Mutating a minibinder against a Roadblock/LC7 domain protein

The starting design is an 88-residue minibinder that rests its third and fourth helices against a Roadblock/LC7 domain-containing protein from Candidatus Nitrosotenuis sp. All structures here, and all verdicts on whether binding rises, falls or holds, are computed rather than measured.

Target: MSSIEMMCNTERLQKMMATAGIELFGIINKNGRILDAWSRKDLRISKEKKEILFMQIALQSSMQRDFDEDLGTVSFCMIKREKLRFIYRPIGLGNTALVVTNKNNDKNDFRLIDDLCKIYSSEMQGEDC

Starting binder: MIDIDKIETSEDVLEFIDEAENFSIDEIEEVLDEIIAADKKSSKIGKKLYLYLRALLITKDDDDDSEESRREKRRARRIIRLALRRAL

Backbone model:
Amino acid sequence: MSSIEMMCNTERLQKMMATAGIELFGIINKNGRILDAWSRKDLRISKEKKEILFMQIALQSSMQRDFDEDLGTVSFCMIKREKLRFIYRPIGLGNTALVVTNKNNDKNDFRLIDDLCKIYSSEMQGEDC
Amino acid sequence: MIDIDKIETSEDVLEFIDEAENFSIDEIEEVLDEIIAADKKSSKIGKKLYLYLRALLITKDDDDDSEESRREKRRARRIIRLALRRAL
């Protein structure tokens, strides 16, 4: 029973990632370790630099949560680099969802990460999100 | 007793972070408060110290004492130290 539902959600995730040009979608835990990831293309940096990058994202998320009571939760953060956009959002349990894309069109970054988080929660953490 | 005014170089920061890995959450929070009170957060060294102590605090902010959790925390602290070296 669950495997049919898992395959449907996985296909939805893969289709969305291919259509949107997403090179990496993953969940970073509060300690900066990537828990699970789908990757179409490896980031062209060393494993050590990836670990540092993920730690920095986790730290940013942790620091932003200090303001949630006053300013509301973070919808997403975006870092636009020359060839890549890093889109991330703090989520529950101290985790951070991360999307890396090479597409130039940033009109729907919120919806993109929101949709991916919902699909991922259905597959990995039950129906919580 | 930690004297943050004596932390002036990149090497001083790295030595302090090694000591701070053994600090309790309360001790780290006290140092963070002292950095803010002394207005050290605006200096290059103070900003780096503040950020890496905040990162270190993340690794201590849960009660899971399993072997896997301890390994993950050690990994995270190693990454924090490496990030600090690259920033200094």

Binder helix 3 lies across target L59, S62 and M63, and the loop after it meets target K30. Helix 4 runs from the target loop bearing N29, N31 and R33 to a hydrophobic patch, target I52 and M55, bordered by E48 and E51. Each round mutates the parent, meaning the best design so far. Residues are the binder's unless marked as the target's.

Round 1. Loop residue D62 forms a salt bridge with target K30, while E72 on helix 4 hydrogen-bonds to target N29 and touches target N31. What would you expect from D to N at position 62 with E to T at position 72?

Prediction: Expect weaker binding, likely, so the starting design stays. The variant cannot be placed reliably. Removing two negative charges beside a positive target loop may be the cost.

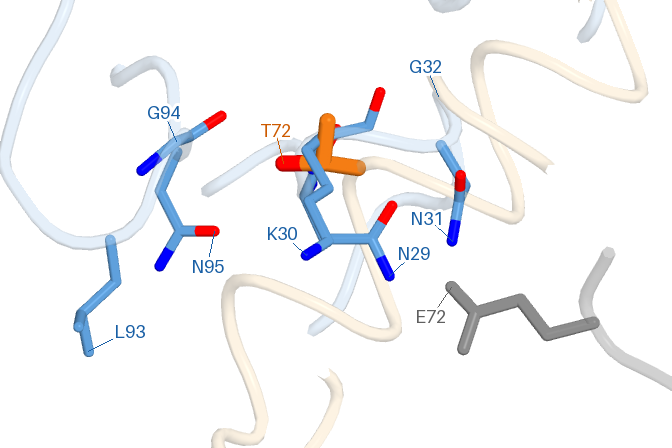
E to T at position 72, overlaid on the parent's pose near target N29, K30 and N31, with the old side chain gray, the new one orange and target residues blue. In every panel, a dashed line is a polar contact in that particular model; a bond that most other predictions lack is treated as absent in the text.

Round 2. E72 still meets target N29 and N31, and its neighbor K73 only grazes the latter. Which direction does binding move with E to D at position 72 and K to T at position 73?

Prediction: Sharply upward, and this becomes the parent. D72 hydrogen-bonds to both target asparagines and forms a salt bridge with target R33, while T73 makes no lasting contact. The shorter acid seems to fit this loop better, though neither mutation is tested alone.

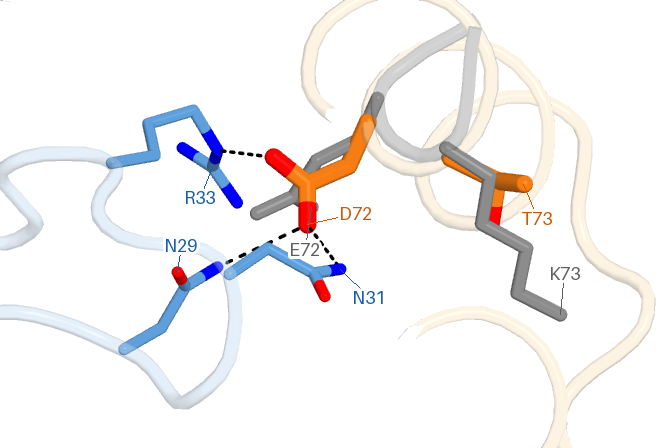
E to D at position 72 and K to T at position 73, with target N29, N31 and R33.

Round 3. A55 on helix 3 rests against target L59, and L82 on helix 4 against target E48 and I52. True or false: A to P at position 55 with L to N at position 82 strengthens binding.

Prediction: False; binding gets much weaker, and no dependable arrangement emerges. Proline may distort helix 3, and asparagine is probably a poor cover for a hydrophobic surface. Both are dropped.

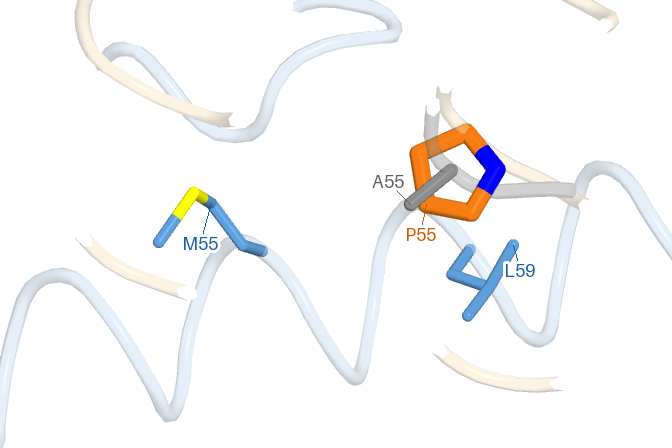
A to P at position 55, with target M55 and L59.

Round 4. On helix 4, A76 touches target N31 and R78 pairs with target E51. What would you expect from A to V at position 76 with R to K at position 78?

Prediction: Expect far weaker binding, so the parent stands. The binder's placement becomes uncertain. Valine may crowd the target loop, or lysine may hold the glutamate less well than arginine does.

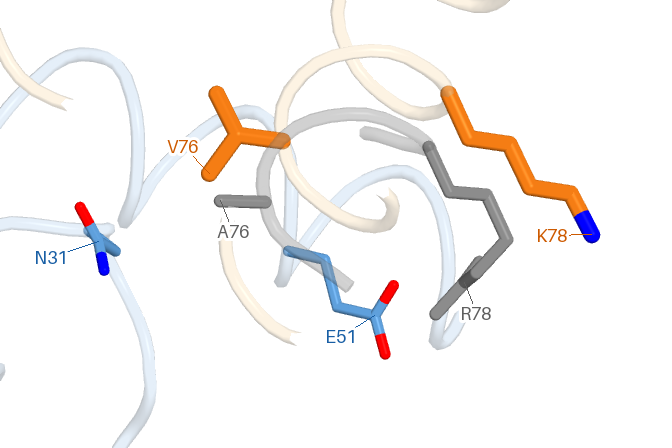
A to V at position 76 and R to K at position 78, with target N31 and E51.

Round 5. D62 leans on target K30, and D72 engages target N29, N31 and R33. Which direction does binding move with D to N at position 62 and D to E at position 72?

Prediction: Steeply downward; neither is kept. N62 hydrogen-bonds to target K30, but I58 loses its backbone bond there. E72 keeps the salt bridge yet lacks the hydrogen bond to target N31. This supports aspartate at 72, although the charge lost at 62 could also matter.

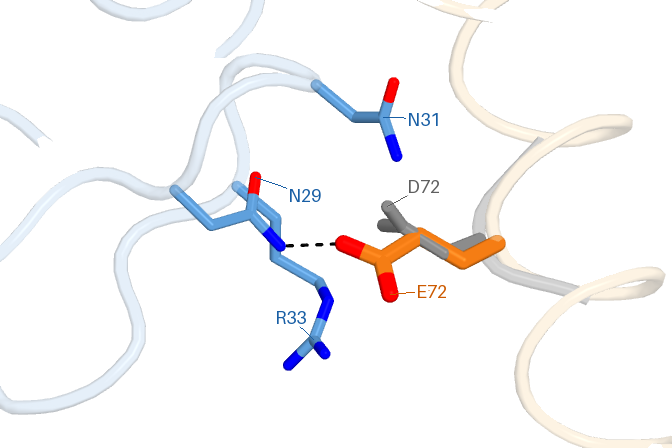
D to E at position 72, with target N29, N31 and R33.

Round 6. A55 contacts target L59, while R75 on helix 4 lies along target R33 and forms a salt bridge with target E51. True or false: A to G at position 55 with R to A at position 75 strengthens binding.

Prediction: False; binding gets far weaker, and the parent stays. There is no trustworthy model of the complex. Both mutations probably remove useful packing surface, and glycine may also loosen its helix.

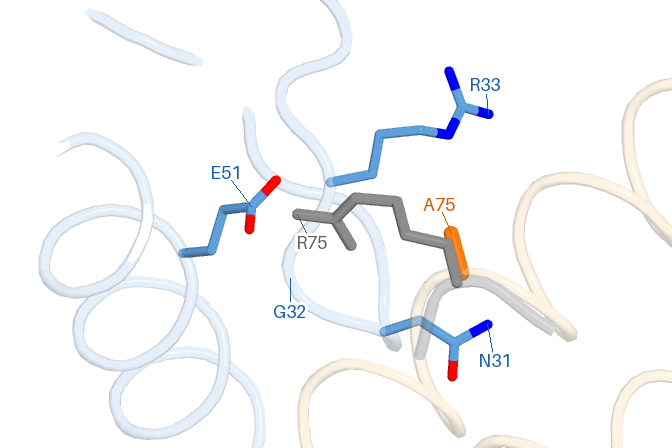
R to A at position 75, overlaid on the parent's pose near target R33 and E51.

Round 7. R75 sits between target R33 and E51, and one turn along, I79 nestles among target E51, I52 and M55. What would you expect from R to Y at position 75 with I to V at position 79?

Prediction: Expect stronger binding, probably; both are carried forward. Y75 gives up the salt bridge but lies against both neighbors, and V79 keeps the same partners. Elsewhere, contacts shift, and Y52 gains a hydrogen bond to target Q56. Tyrosine may relieve repulsion from target R33 while keeping bulk, but the two effects cannot be separated.

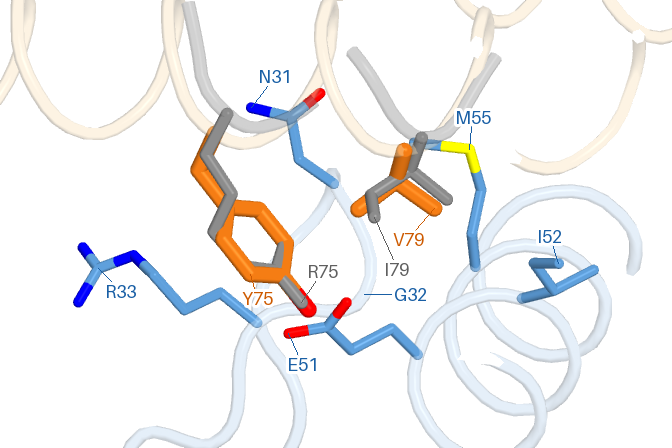
R to Y at position 75 and I to V at position 79, with target R33, E51, I52 and M55.

Round 8. R54 on helix 3 hydrogen-bonds to target S62, lies against target M63 and forms a salt bridge with target D66. Which direction does binding move with R to T at position 54?

Prediction: Far downward, so R54 stays. The variant finds no convincing position on the target. Threonine presumably lacks the reach and charge to serve all three partners.

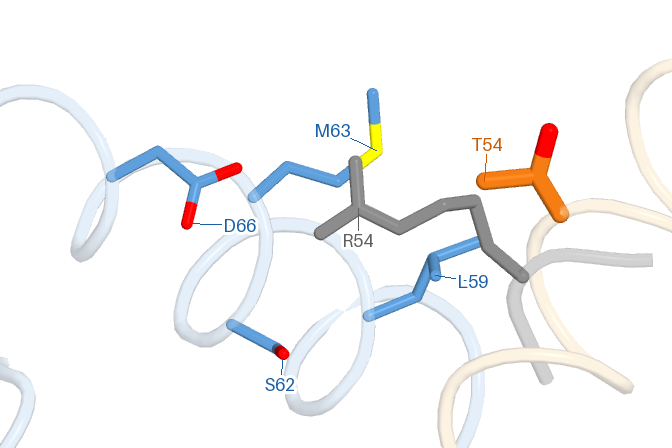
R to T at position 54, with target S62, M63 and D66.

Round 9. N22 on helix 1 has no consistent contact with the target. True or false: N to S at position 22 strengthens binding.

Prediction: True, binding improves, and S22 joins the parent. Serine makes no stable contact either, although R54 now hydrogen-bonds to the backbone of target S62. The contacts do not explain how this distant mutation helps.

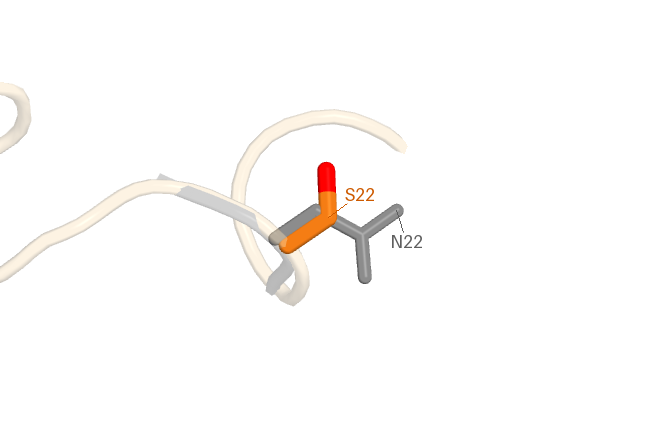
N to S at position 22, with no target residue near enough to draw.

Round 10. E68 on helix 4 pairs with target R33, and L82 covers target E48 and I52. What would you expect from E to G at position 68 with L to M at position 82?

Prediction: Expect much weaker binding; both are discarded. M82 keeps leucine's partners and adds target E51, but G68 loses the salt bridge, and hydrogen bonds to target N31 and Q56 disappear. Trading an acid for flexible glycine is a plausible cause, though methionine may contribute.

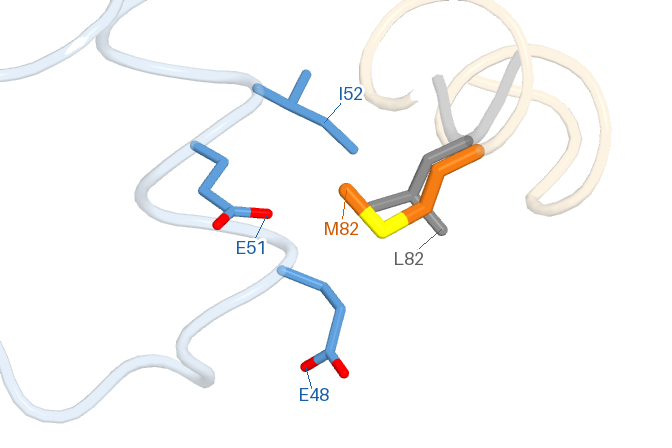
L to M at position 82, with target E48, E51 and I52.

Round 11. A83 on helix 4 sits against target I52. Which direction does binding move with A to S at position 83?

Prediction: Downward by a wide margin, so alanine remains. S83 still touches target I52, but polar links to target K30, Q56 and S62 are lost elsewhere. A hydroxyl may be unwelcome on this hydrophobic patch and shift how the binder sits.

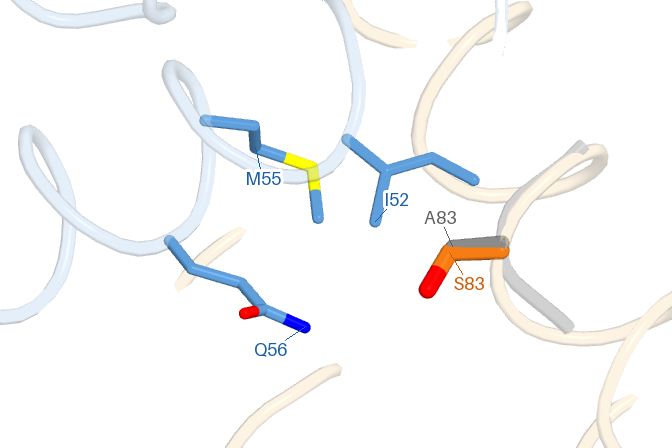
A to S at position 83, with target I52, M55 and Q56.

Round 12. I58 on helix 3 presses against target K30. True or false: I to V at position 58 strengthens binding.

Prediction: False; binding is essentially unchanged, and the parent keeps I58. Valine reaches the same lysine, which suggests the extra carbon matters little, even though D72 loses packing against target N31 and L88 its bond to target Q56.

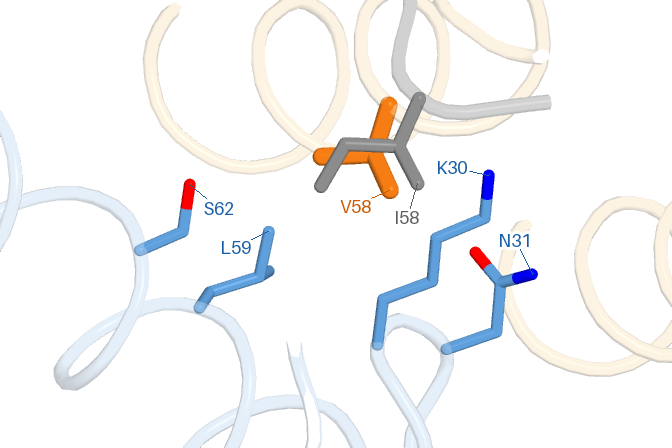
I to V at position 58, with target K30, N31, L59 and S62.

Round 13. D62 has a salt bridge to target K30, and V79 contacts target E51, I52 and M55. What would you expect from D to E at position 62 with V to I at position 79?

Prediction: Expect far weaker binding; neither is retained. E62 only brushes target K30, while I79 has the same partners as valine. The longer acid may misplace its charge, or isoleucine may fit less comfortably.

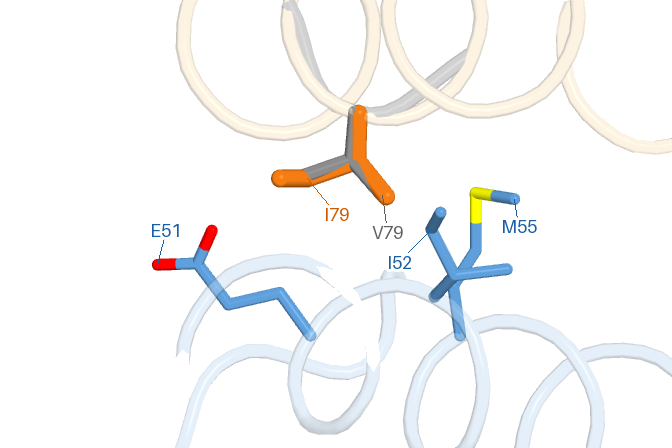
V to I at position 79, with target E51, I52 and M55.

Round 14. A76 abuts target N31, and R78 forms a salt bridge with target E51. Which direction does binding move with A to L at position 76 and R to K at position 78?

Prediction: Strongly downward, leaving the parent in place. Both new residues keep those contacts, but hydrogen bonds to target N31, Q56 and S62 vanish. Crowding at 76 would fit this and round 4, yet both include K78, so the cause stays open.

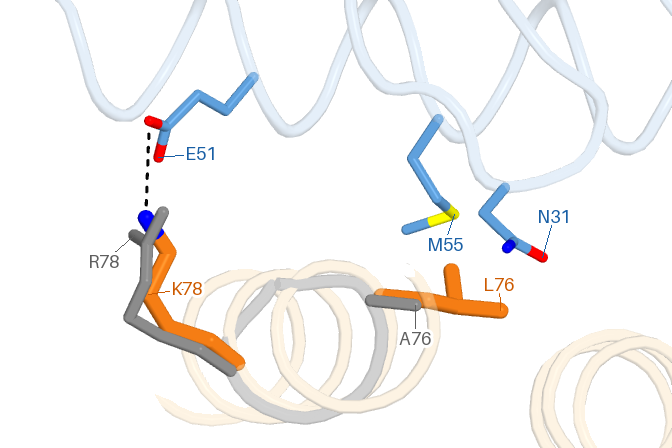
A to L at position 76 and R to K at position 78, with target N31, E51 and M55.

Round 15. T59 on helix 3 skims target N31, and R86 on helix 4 pairs with target E48. True or false: T to H at position 59 with R to N at position 86 strengthens binding.

Prediction: False; binding gets much weaker, and both are set aside. H59 makes only glancing contact with the target loop, and N86 no longer holds target E48. The missing salt bridge is a likely contributor, though A55 also parts from target L59.

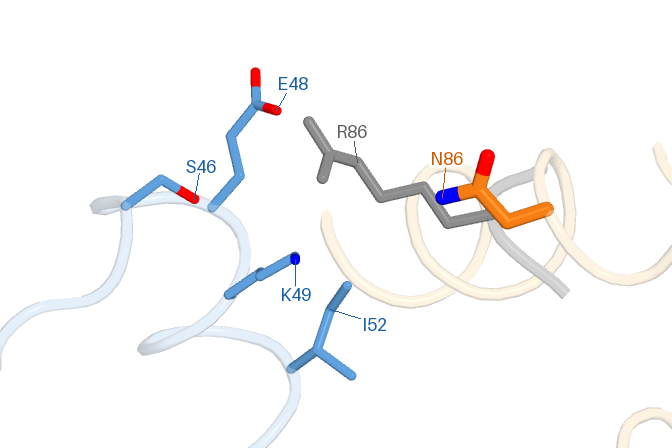
R to N at position 86, with target E48, K49 and I52.

Round 16. V79 and L82 together cover target E48, E51, I52 and M55. What would you expect from V to R at position 79 with L to D at position 82?

Prediction: Expect a large loss of binding, so the parent holds. No well-defined complex results. Charged groups are probably costly to bury against the hydrophobic patch, and aspartate may also repel the target's glutamates.

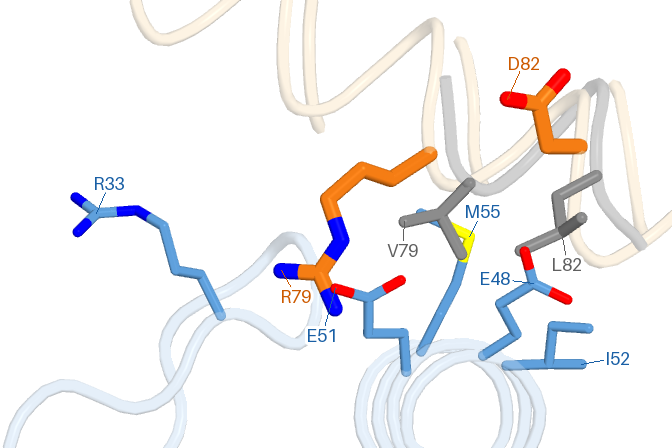
V to R at position 79 and L to D at position 82, overlaid on the parent's pose near target E48, E51, I52 and M55.

Round 17. R54 engages target S62, M63 and D66, while the terminal L88 touches target I52 and hydrogen-bonds through its backbone to target Q56. Which direction does binding move with R to W at position 54 and L to N at position 88?

Prediction: Sharply downward, with no reliable placement, and neither is adopted. Tryptophan cannot replace arginine's charge, which would fit round 8, and asparagine may forfeit leucine's hydrophobic contact.

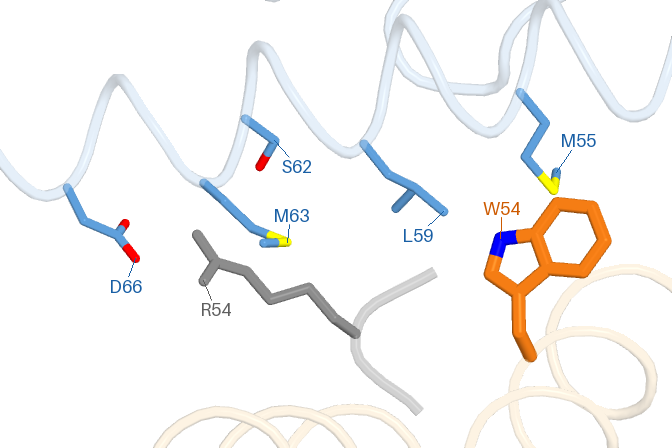
R to W at position 54, overlaid on the parent's pose near target L59, S62, M63 and D66.

The best design overall comes from round 9 and carries the new residues S22, D72, T73, Y75 and V79. It is predicted to bind far better than the start, with a confidently modelled interface.

Final binder: MIDIDKIETSEDVLEFIDEAESFSIDEIEEVLDEIIAADKKSSKIGKKLYLYLRALLITKDDDDDSEESRRDTRYARRVIRLALRRAL

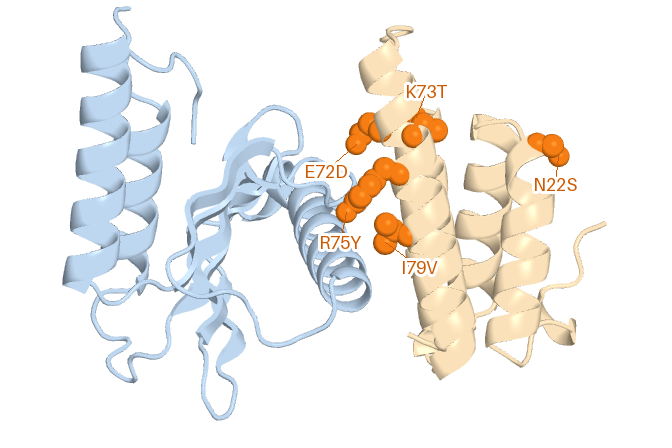
The final complex, with the target pale blue, the binder pale orange and side chains that differ from the start as orange spheres.

The predictions favor a hydrophobic center flanked by matched charges. Nonpolar V79, I80, L82, A83 and L88 cover target I52 and M55, while L51 and A55 meet target L59. Acids at 62, 68 and 72 face target K30 and R33, with aspartate apparently preferred at 62 and 72. Arginines at 54, 78 and 86 answer target D66, E51 and E48. A large neutral side chain seems to suit 75, and either isoleucine or valine serves at 58.

Single mutations argue most clearly against threonine at 54 and serine at 83. Paired mutations suggest, less firmly, avoiding proline or glycine in the contact helices, extra bulk at 76, charges at 79 and 82, and the loss of the outer salt bridges.